# Nanobody variants against an actinomycete cytidine deaminase

The target was cytidine deaminase from Actinomycetes.

Target sequence: MESGFPAAEGFPGAAAMLLADDTVLVGTAPEVLNAGVELCHETEPFCAAYRMGQRLVASICLARHPDGRYLVLNPCGVCRERLAIQGPGVMVAVAHPDDPTTPTWKRLKDVHLDYWVTPAE

Starting nanobody, numbered sequentially rather than by an antibody scheme: QVQLQESGGGLVQPGGSLRLSCAASGRIFEIINMSWFRQAPGKEREFVAVAYWDDGYTFYADSVQGRFTVSRDDAKNTVYLQMNSLKPEDTAVYYCAILALDPDYRLYRYWGQGTQVTVSS

This is the structural model for those sequences.
Amino acid sequence: MESGFPAAEGFPGAAAMLLADDTVLVGTAPEVLNAGVELCHETEPFCAAYRMGQRLVASICLARHPDGRYLVLNPCGVCRERLAIQGPGVMVAVAHPDDPTTPTWKRLKDVHLDYWVTPAE
Amino acid sequence: QVQLQESGGGLVQPGGSLRLSCAASGRIFEIINMSWFRQAPGKEREFVAVAYWDDGYTFYADSVQGRFTVSRDDAKNTVYLQMNSLKPEDTAVYYCAILALDPDYRLYRYWGQGTQVTVSS
């Protein structure tokens, strides 16, 4: 039985999402043959929250560095877009500028500069 | 440091009503949500309801949907739980919880000490 993260060569990672009822969902990115069908770590818990009919409160993505530390990954543009349907106030973790193992939490709207959807419509 | 003070618990007959209050005090930079959980003897703590500070979103456990209403008073940093049509299975210690940011953008969960609600004839 192989232990550890599913990816052999990259920095393996996981995402965790907090739901409105305080449930924590976790996810990881499956290995694929074609990069065009890669999924983010966040996709699994995002889809589970949709199926469960609940709002996401907060999302964090982590990667394991080869030295054993867990680093906070800022959400990529695809993940920021995916989360937008949950509202501009969803909390996302970004790495502390002085310490990449320490999360700082921002509202999604504060990492969506000049975003194409305007809340006021 | 944040302190939570619940009030409003007590003994009530089946079919009756109670209103719980929970006031947050101390050093609060930004409230994300405030919520109610409950724990009956010999059972795990369970989610009851949540009120979000940003957009007024509320969410309820299935077991209380339609009978309980959560509301908030932003000026007082207070969340309320109106409990109607109470049943013996609603008997529990009710805990208030807050999810808040501190000034260093760390996300914290704080819990109140709880207030007893007993539904008995």
């Amino acid at each position: 039985m192989e232990s550890g993260f599913p990816a052999a060569e990259g920095f393996p990672g996981a995402a965790a999402m907090l739901l409105a009822d305080d449930t924590v969902l976790v996810g990881t990115a499956p290995e694929v043959l074609n990069a065009g069908v890669e999924l983010c770590h966040e996709t699994e818990p995002f889809c589970a929250a949709y199926r469960m009919g609940q709002r996401l409160v907060a999302s964090i993505c982590l990667a394991r560095h080869p030295d054993g530390r867990y680093l906070v990954l800022n959400p990529c543009g695809v993940c920021r877009e995916r989360l937008a349907i949950q509202g501009p106030g969803v909390m996302v973790a970004v790495a502390h500028p002085d310490d990449p193992t320490t999360p700082t939490w921002k509202r999604l709207k504060d990492v969506h500069l000049d975003y194409w959807v305007t809340p006021a419509e | 440091q944040v302190q939570l003070q619940e009030s409003g618990g007590g003994l009530v007959q089946p079919g009756g009503s109670l209103r719980l209050s929970c006031a947050a005090s101390g050093r609060i930079f930004e409230i994300i949500n405030m919520s109610w959980f409950r724990q009956a003897p010999g059972k795990e703590r369970e989610f009851v309801a949540v009120a979000y500070w940003d957009d007024g979103y509320t969410f309820y456990a299935d077991s209380v949907q339609g009978r309980f209403t959560v509301s908030r008073d932003d000026a007082k940093n207070t969340v309320y739980l109106q409990m109607n049509s109470l049943k013996p299975e609603d008997t529990a210690v009710y805990y208030c919880a807050i999810l808040a940011l501190d000034p260093d953008y760390r996300l914290y969960r704080y819990w109140g000490q709880g207030t007893q609600v007993t539904v008995s004839s």

None of these binders was made or assayed, so every structure and binding effect is a prediction.

## Variant 1: E30S and L107A

Replacing E30 in CDR1 with serine and L107 in CDR3 with alanine was predicted to impair binding severely. In the starting binder, E30 formed a salt bridge with target R107, and L107 lay against target W105. Serine has no charge and alanine offers little surface to an indole ring, so either loss could have mattered. No reliable binding mode emerged, and the starting design was kept.

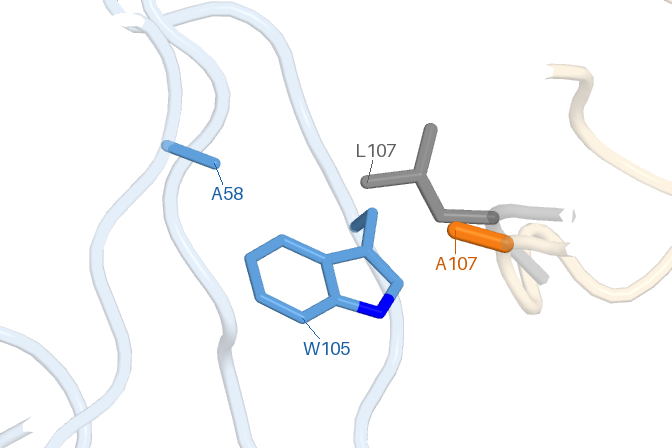
L107A near target A58 and W105, with the old side chain in gray, the new one in orange and target residues in blue. Throughout, dashed lines are the polar contacts of just the one model drawn; the description keeps to bonds found in a majority of the models.

## Variant 2: I32F and L99P

I32F in CDR1 and L99P in CDR3 were together predicted to impair binding greatly, and were discarded. Binder I32 had rested on target M91, while L99 only grazed target L18 and V57. The variant could not be placed with confidence. Phenylalanine may have crowded the methionine, or proline, which restricts the backbone and lacks an amide hydrogen, may have distorted the base of CDR3.

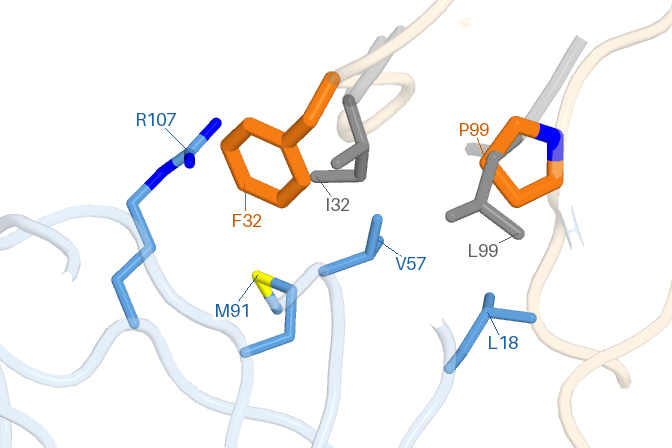
I32F and L99P laid onto the earlier design's pose, with target L18, V57, M91 and R107.

## Variant 3: D54W and Y57K

The CDR2 replacements D54W and Y57K were predicted to impair binding sharply. Binder D54 had lain against target R107 in a salt bridge, and Y57 had packed against target R55. The pair removed a negative charge from beside one arginine and put a positive charge near another, which plausibly explains why no convincing complex formed. Neither was retained.

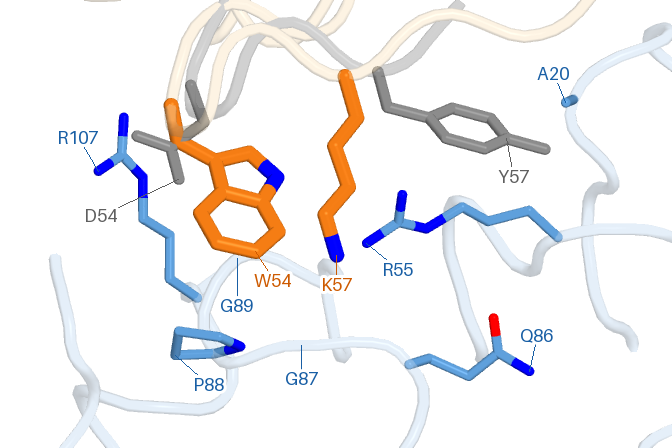
D54W and Y57K with target A20, R55, Q86, G87, P88, G89 and R107.

## Variant 4: L101V and R109F

With L101V and R109F, both in CDR3, predicted binding was heavily impaired. Binder L101 had made hydrophobic contact with target M91, and R109 had formed a salt bridge with target D22. Valine has less reach than leucine, and phenylalanine cannot balance a carboxylate's charge. Without a dependable pose the two effects could not be separated, and both replacements were dropped.

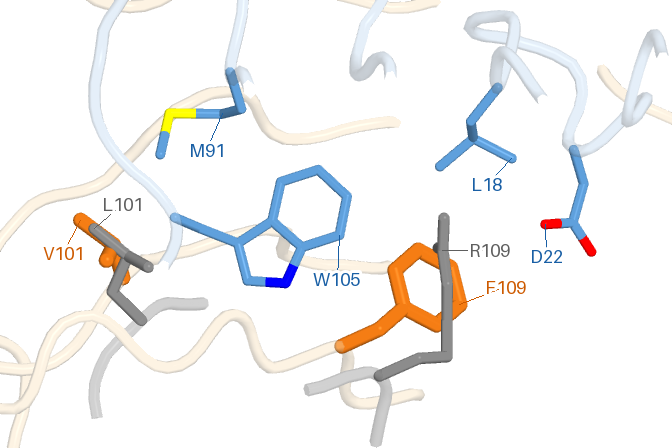
L101V and R109F with target L18, D22, M91 and W105.

## Variant 5: D55E and L107V

D55E in CDR2 and L107V in CDR3 were predicted to impair binding, so the starting design remained the best so far. The longer acid kept the salt bridge to target R55, reached target G87 and hydrogen-bonded to the backbone of target G89. Valine still touched target W105, and binder Y57 gained a hydrogen bond to the backbone of target R55. These contacts did not explain the setback: a richer set of interactions need not make a better design.

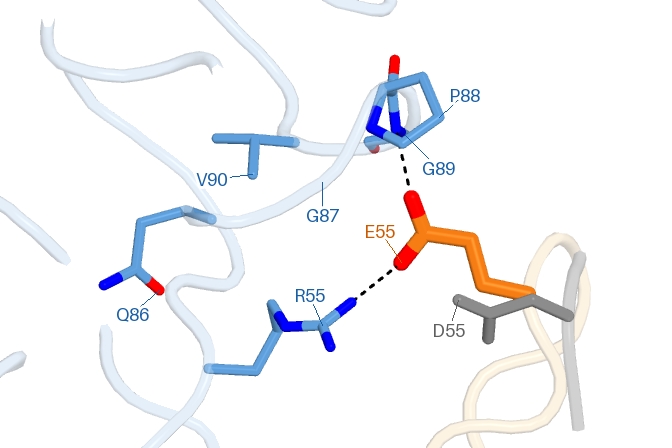
D55E with target R55, Q86, G87, P88, G89 and V90.

## Variant 6: L99V and Y105W

The CDR3 pair L99V and Y105W was predicted to impair binding markedly and was set aside. Binder L99 had been at the fringe of target L18 and V57. Binder Y105 had lain on target T104, its backbone hydrogen-bonded to that of target W105. A larger ring might have disturbed this pairing, or valine might have altered the loop's support, but there was no trustworthy pose to inspect.

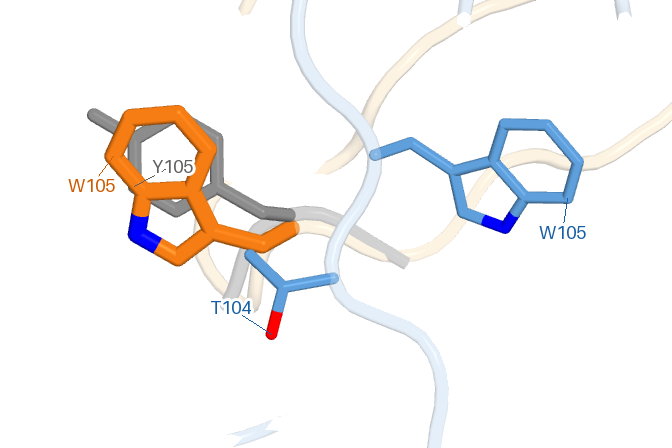
Y105W with target T104 and W105.

## Variant 7: E30W and Y105V

A large impairment of binding was predicted for E30W in CDR1 with Y105V in CDR3. Tryptophan could not reproduce binder E30's salt bridge to target R107, and valine removed the ring that had met target T104. The placement was too uncertain to show whether the backbone bond to target W105 survived. The starting design stayed in place.

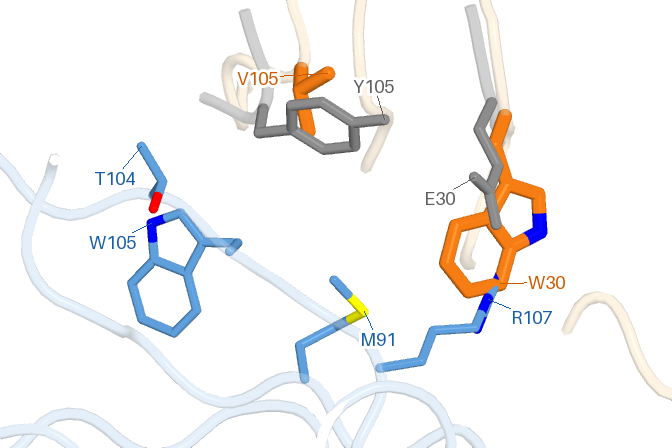
Y105V and E30W laid onto the earlier design's pose, with target M91, T104, W105 and R107.

## Variant 8: F59Q and Y105G

F59Q in CDR2 and Y105G in CDR3 were predicted to improve binding, and this variant became the best design so far. Binder F59 had contacted target A20 and Q54. Glutamine gave up A20, kept Q54 and added a hydrogen bond to the backbone of target R55.

Glycine at binder position 105 lost the contact with target T104 but preserved the backbone hydrogen bond to target W105, a bond that needs no side chain. The gain could have come from the glutamine's new bond, from glycine letting the loop settle more easily, or from both.

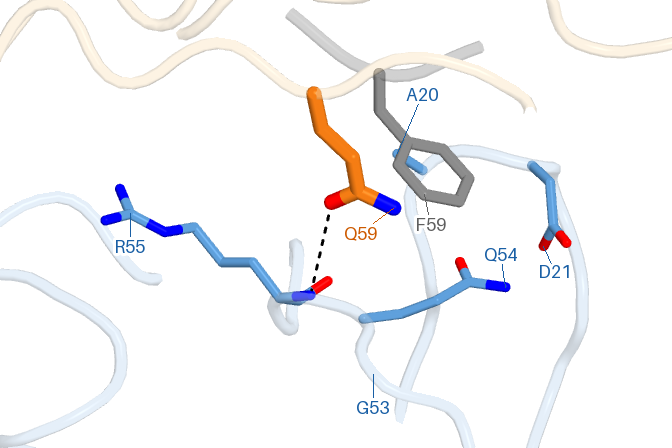
F59Q with target A20, D21, G53, Q54 and R55.

## Variant 9: D54N and R109E

D54N in CDR2 and R109E in CDR3 were predicted to impair binding drastically and were not adopted. In the best design so far, binder D54 touched target G89 and formed salt bridges with target R107 and K109, while binder R109 paired with target D22. Asparagine neutralized the first site, and glutamate set like charges together at the second. Poorer charge matching was a likely reason that no credible pose was found.

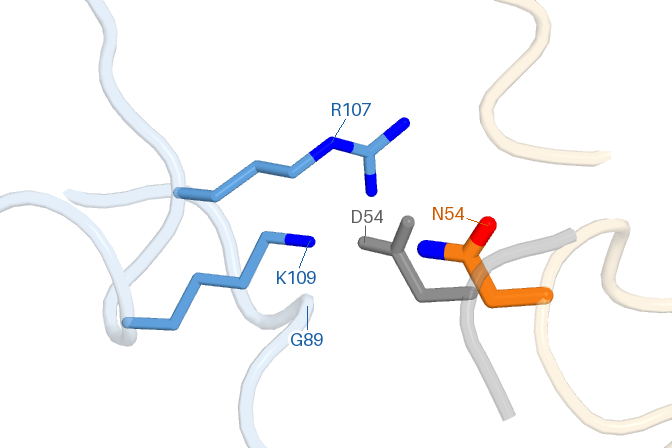
D54N with target G89, R107 and K109.

## Variant 10: D54I and D55N

Changing neighboring CDR2 residues with D54I and D55N was predicted to impair binding profoundly. Binder D54 had paired with target R107 and K109, and binder D55 with target R55. Neither isoleucine nor asparagine can form a salt bridge, and the complex could no longer be modelled reliably. This suggested that the loop benefited from negative charge facing these basic residues. Both aspartates were kept.

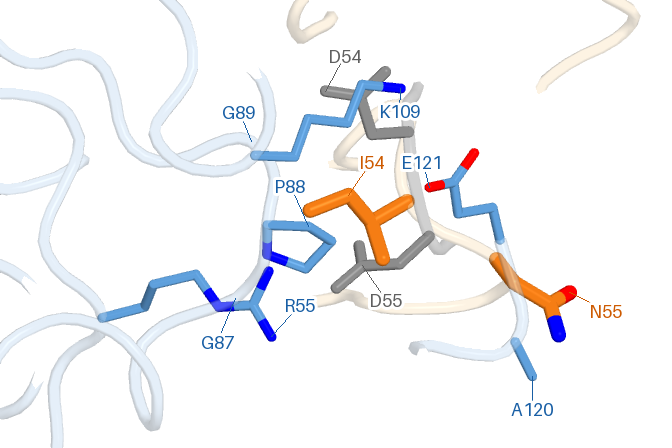
D54I and D55N laid onto the earlier design's pose, with target R55, G87, P88, G89, K109, A120 and E121.

## Variant 11: N33T and Q59F

N33T in CDR1, combined with the CDR2 reversion Q59F, was predicted to improve binding. Binder N33 had hardly reached target V57, whereas threonine packed against it, perhaps because its methyl group suited that nonpolar neighbor. The restored phenylalanine gave up glutamine's hydrogen bond to the backbone of target R55 but spread over target A20, D21 and Q54.

Binder Y52 also gained contact with target A20 and hydrogen bonds to the backbone of target R55 and L56. The region appeared to fit more closely, although neither replacement could be credited alone. This became the best design so far, carrying T33, F59 and the earlier G105.

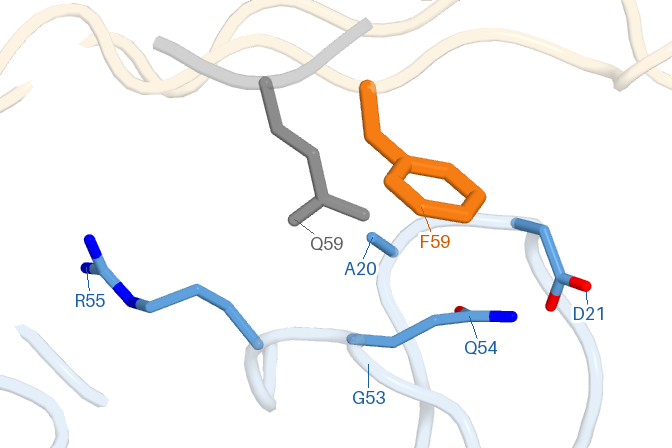
Q59F with target A20, D21, G53, Q54 and R55.

## Variant 12: Y57F and G105D

Y57F in CDR2 and G105D in CDR3 were predicted to leave binding essentially unchanged. Phenylalanine lay against target R55 as tyrosine had, suggesting that the ring supplied this contact. The new aspartate kept the backbone bond to target W105, touched target T104 and formed a salt bridge with target K106. Binder D54 also gained a salt bridge, to target R55. Exposed ion pairs often barely repay the cost of shedding water, which may explain the lack of benefit. Variant 11 remained the best design so far.

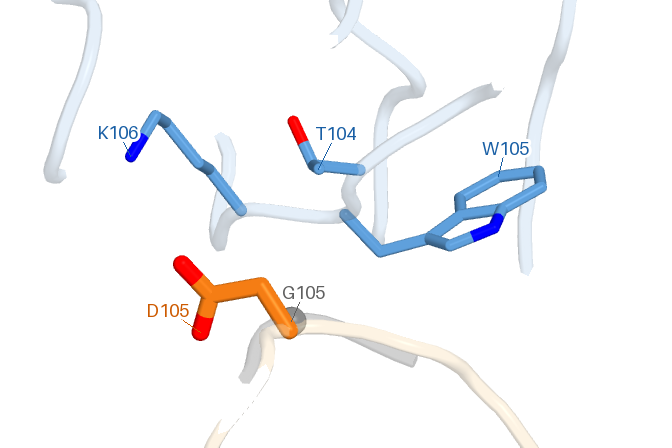
G105D with target T104, W105 and K106.

## Variant 13: D54L and F59Y

Binding was predicted to be impaired by the CDR2 replacements D54L and F59Y, and neither was carried forward. Binder D54 now only skimmed target G89 and R107; leucine packed against R107 but removed a negative charge from a basic neighborhood. Tyrosine at binder position 59 retained target A20 and Q54 but lost D21. Either the missing charge or a ring shifted by its new hydroxyl could have been responsible.

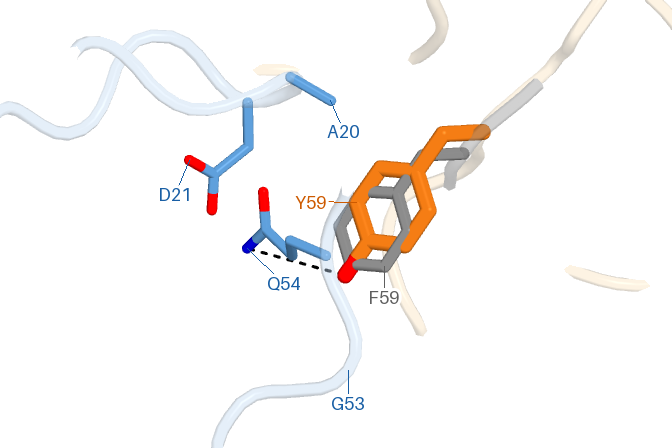
F59Y with target A20, D21, G53 and Q54.

## Variant 14: D54R and F59T

D54R and F59T, also in CDR2, were predicted to impair binding and were rejected. The binder adopted a different pose. Where D54 had lightly touched target G89 and R107, arginine found no stable partner, possibly because nearby positive charges repelled it. Threonine, much smaller than phenylalanine, reached target A20 but no longer D21 or Q54.

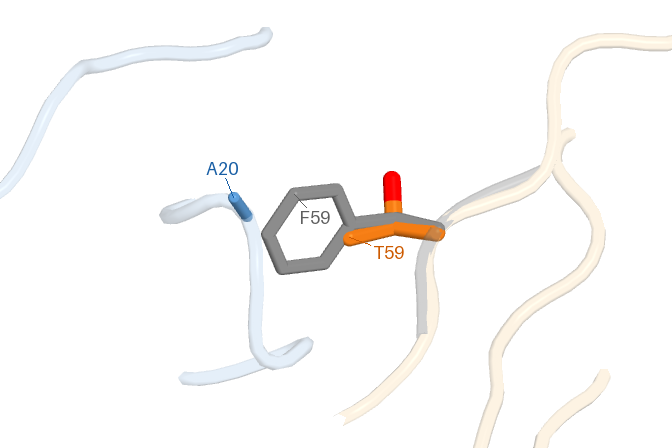
F59T with target A20, showing the old binder laid onto the new pose.

## Variant 15: Y52Q and R106W

Y52Q in CDR2 with R106W in CDR3 was predicted to impair binding. Binder Y52 had nestled among target A20, R55, L56 and V57, hydrogen-bonding to the backbone of R55 and L56. Glutamine managed only a hydrogen bond to R55. At binder position 106, arginine's faint contact with target W105 gave way to tryptophan packing on target T102. That contact probably could not make up for the lost tyrosine, and the pair was discarded.

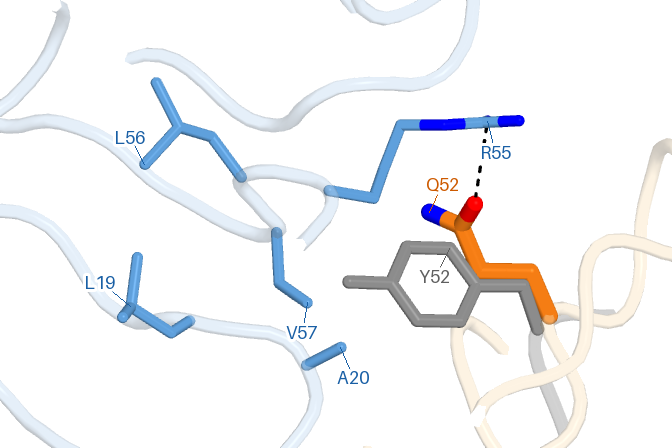
Y52Q with target L19, A20, R55, L56 and V57.

## Variant 16: I31T and G105S

Little change in binding was predicted for I31T in CDR1 and G105S in CDR3. Binder residue 31 stayed at the margin of target R107. Serine preserved the backbone bond to target W105 and added contact with target T104, while binder L107 lost its contact with target M91. These shifts may have offset each other, and neither replacement was taken up.

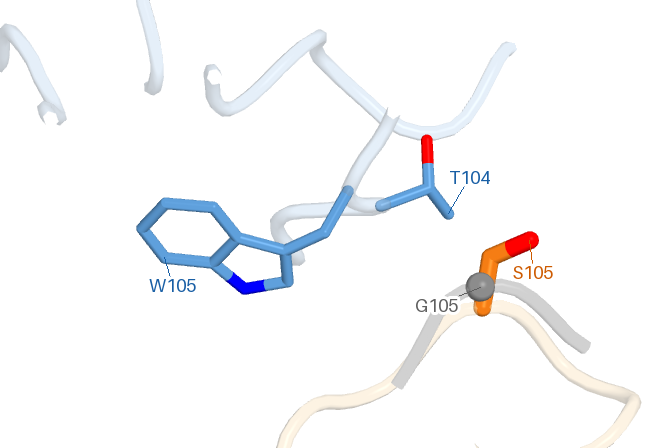
G105S with target T104 and W105.

## The resulting design

Variant 11 was the best overall, differing from the start by N33T and Y105G. It was predicted to bind much better than the starting nanobody, although confidence in its modelled interface was only moderate.

Final sequence: QVQLQESGGGLVQPGGSLRLSCAASGRIFEIITMSWFRQAPGKEREFVAVAYWDDGYTFYADSVQGRFTVSRDDAKNTVYLQMNSLKPEDTAVYYCAILALDPDGRLYRYWGQGTQVTVSS

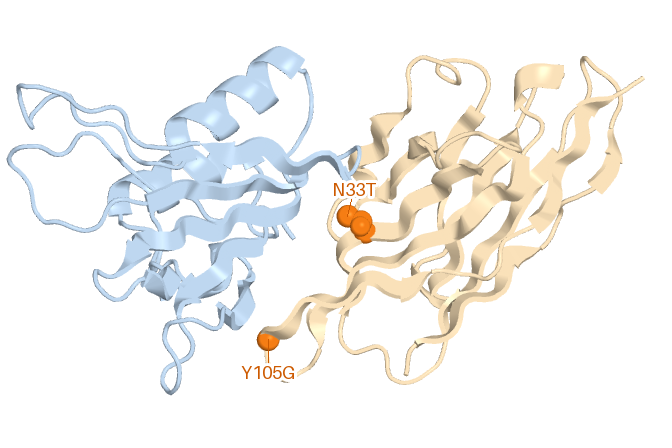
The whole final complex, with the target in pale blue, the binder in pale orange and side chains that differ from the start as orange spheres.

## What the predictions favored

Because replacements came in pairs, preferences at single positions remained inferences.

Around the target's A20, D21 and Q54 to V57, the predictions favored aromatic side chains. Binder Y52 supplied both packing and hydrogen bonds, F59 covered target A20, D21 and Q54, and a ring at position 57 lay against target R55. Binder T33 met target V57, V50 met A20, and framework F37 and F47 extended the contact over target A20 to D22.

Target M91 and W105 were best served by the binder's aliphatic I32, L101 and L107. At binder position 105, the constant feature was the backbone bond to target W105. Designs with glycine, serine or aspartate there fared similarly, while those with tryptophan or valine did badly alongside other changes.

The predictions also favored matched charges: binder E30 with target R107, binder D55 with target R55, and binder R109 with target D22. Aspartate at binder position 54 was worth keeping despite its faint final contacts, since every variant without it fared worse. The changes to avoid were removing or reversing these charges, shortening the CDR3 leucines and giving up Y52. Extra contacts alone were no guarantee of better predicted binding.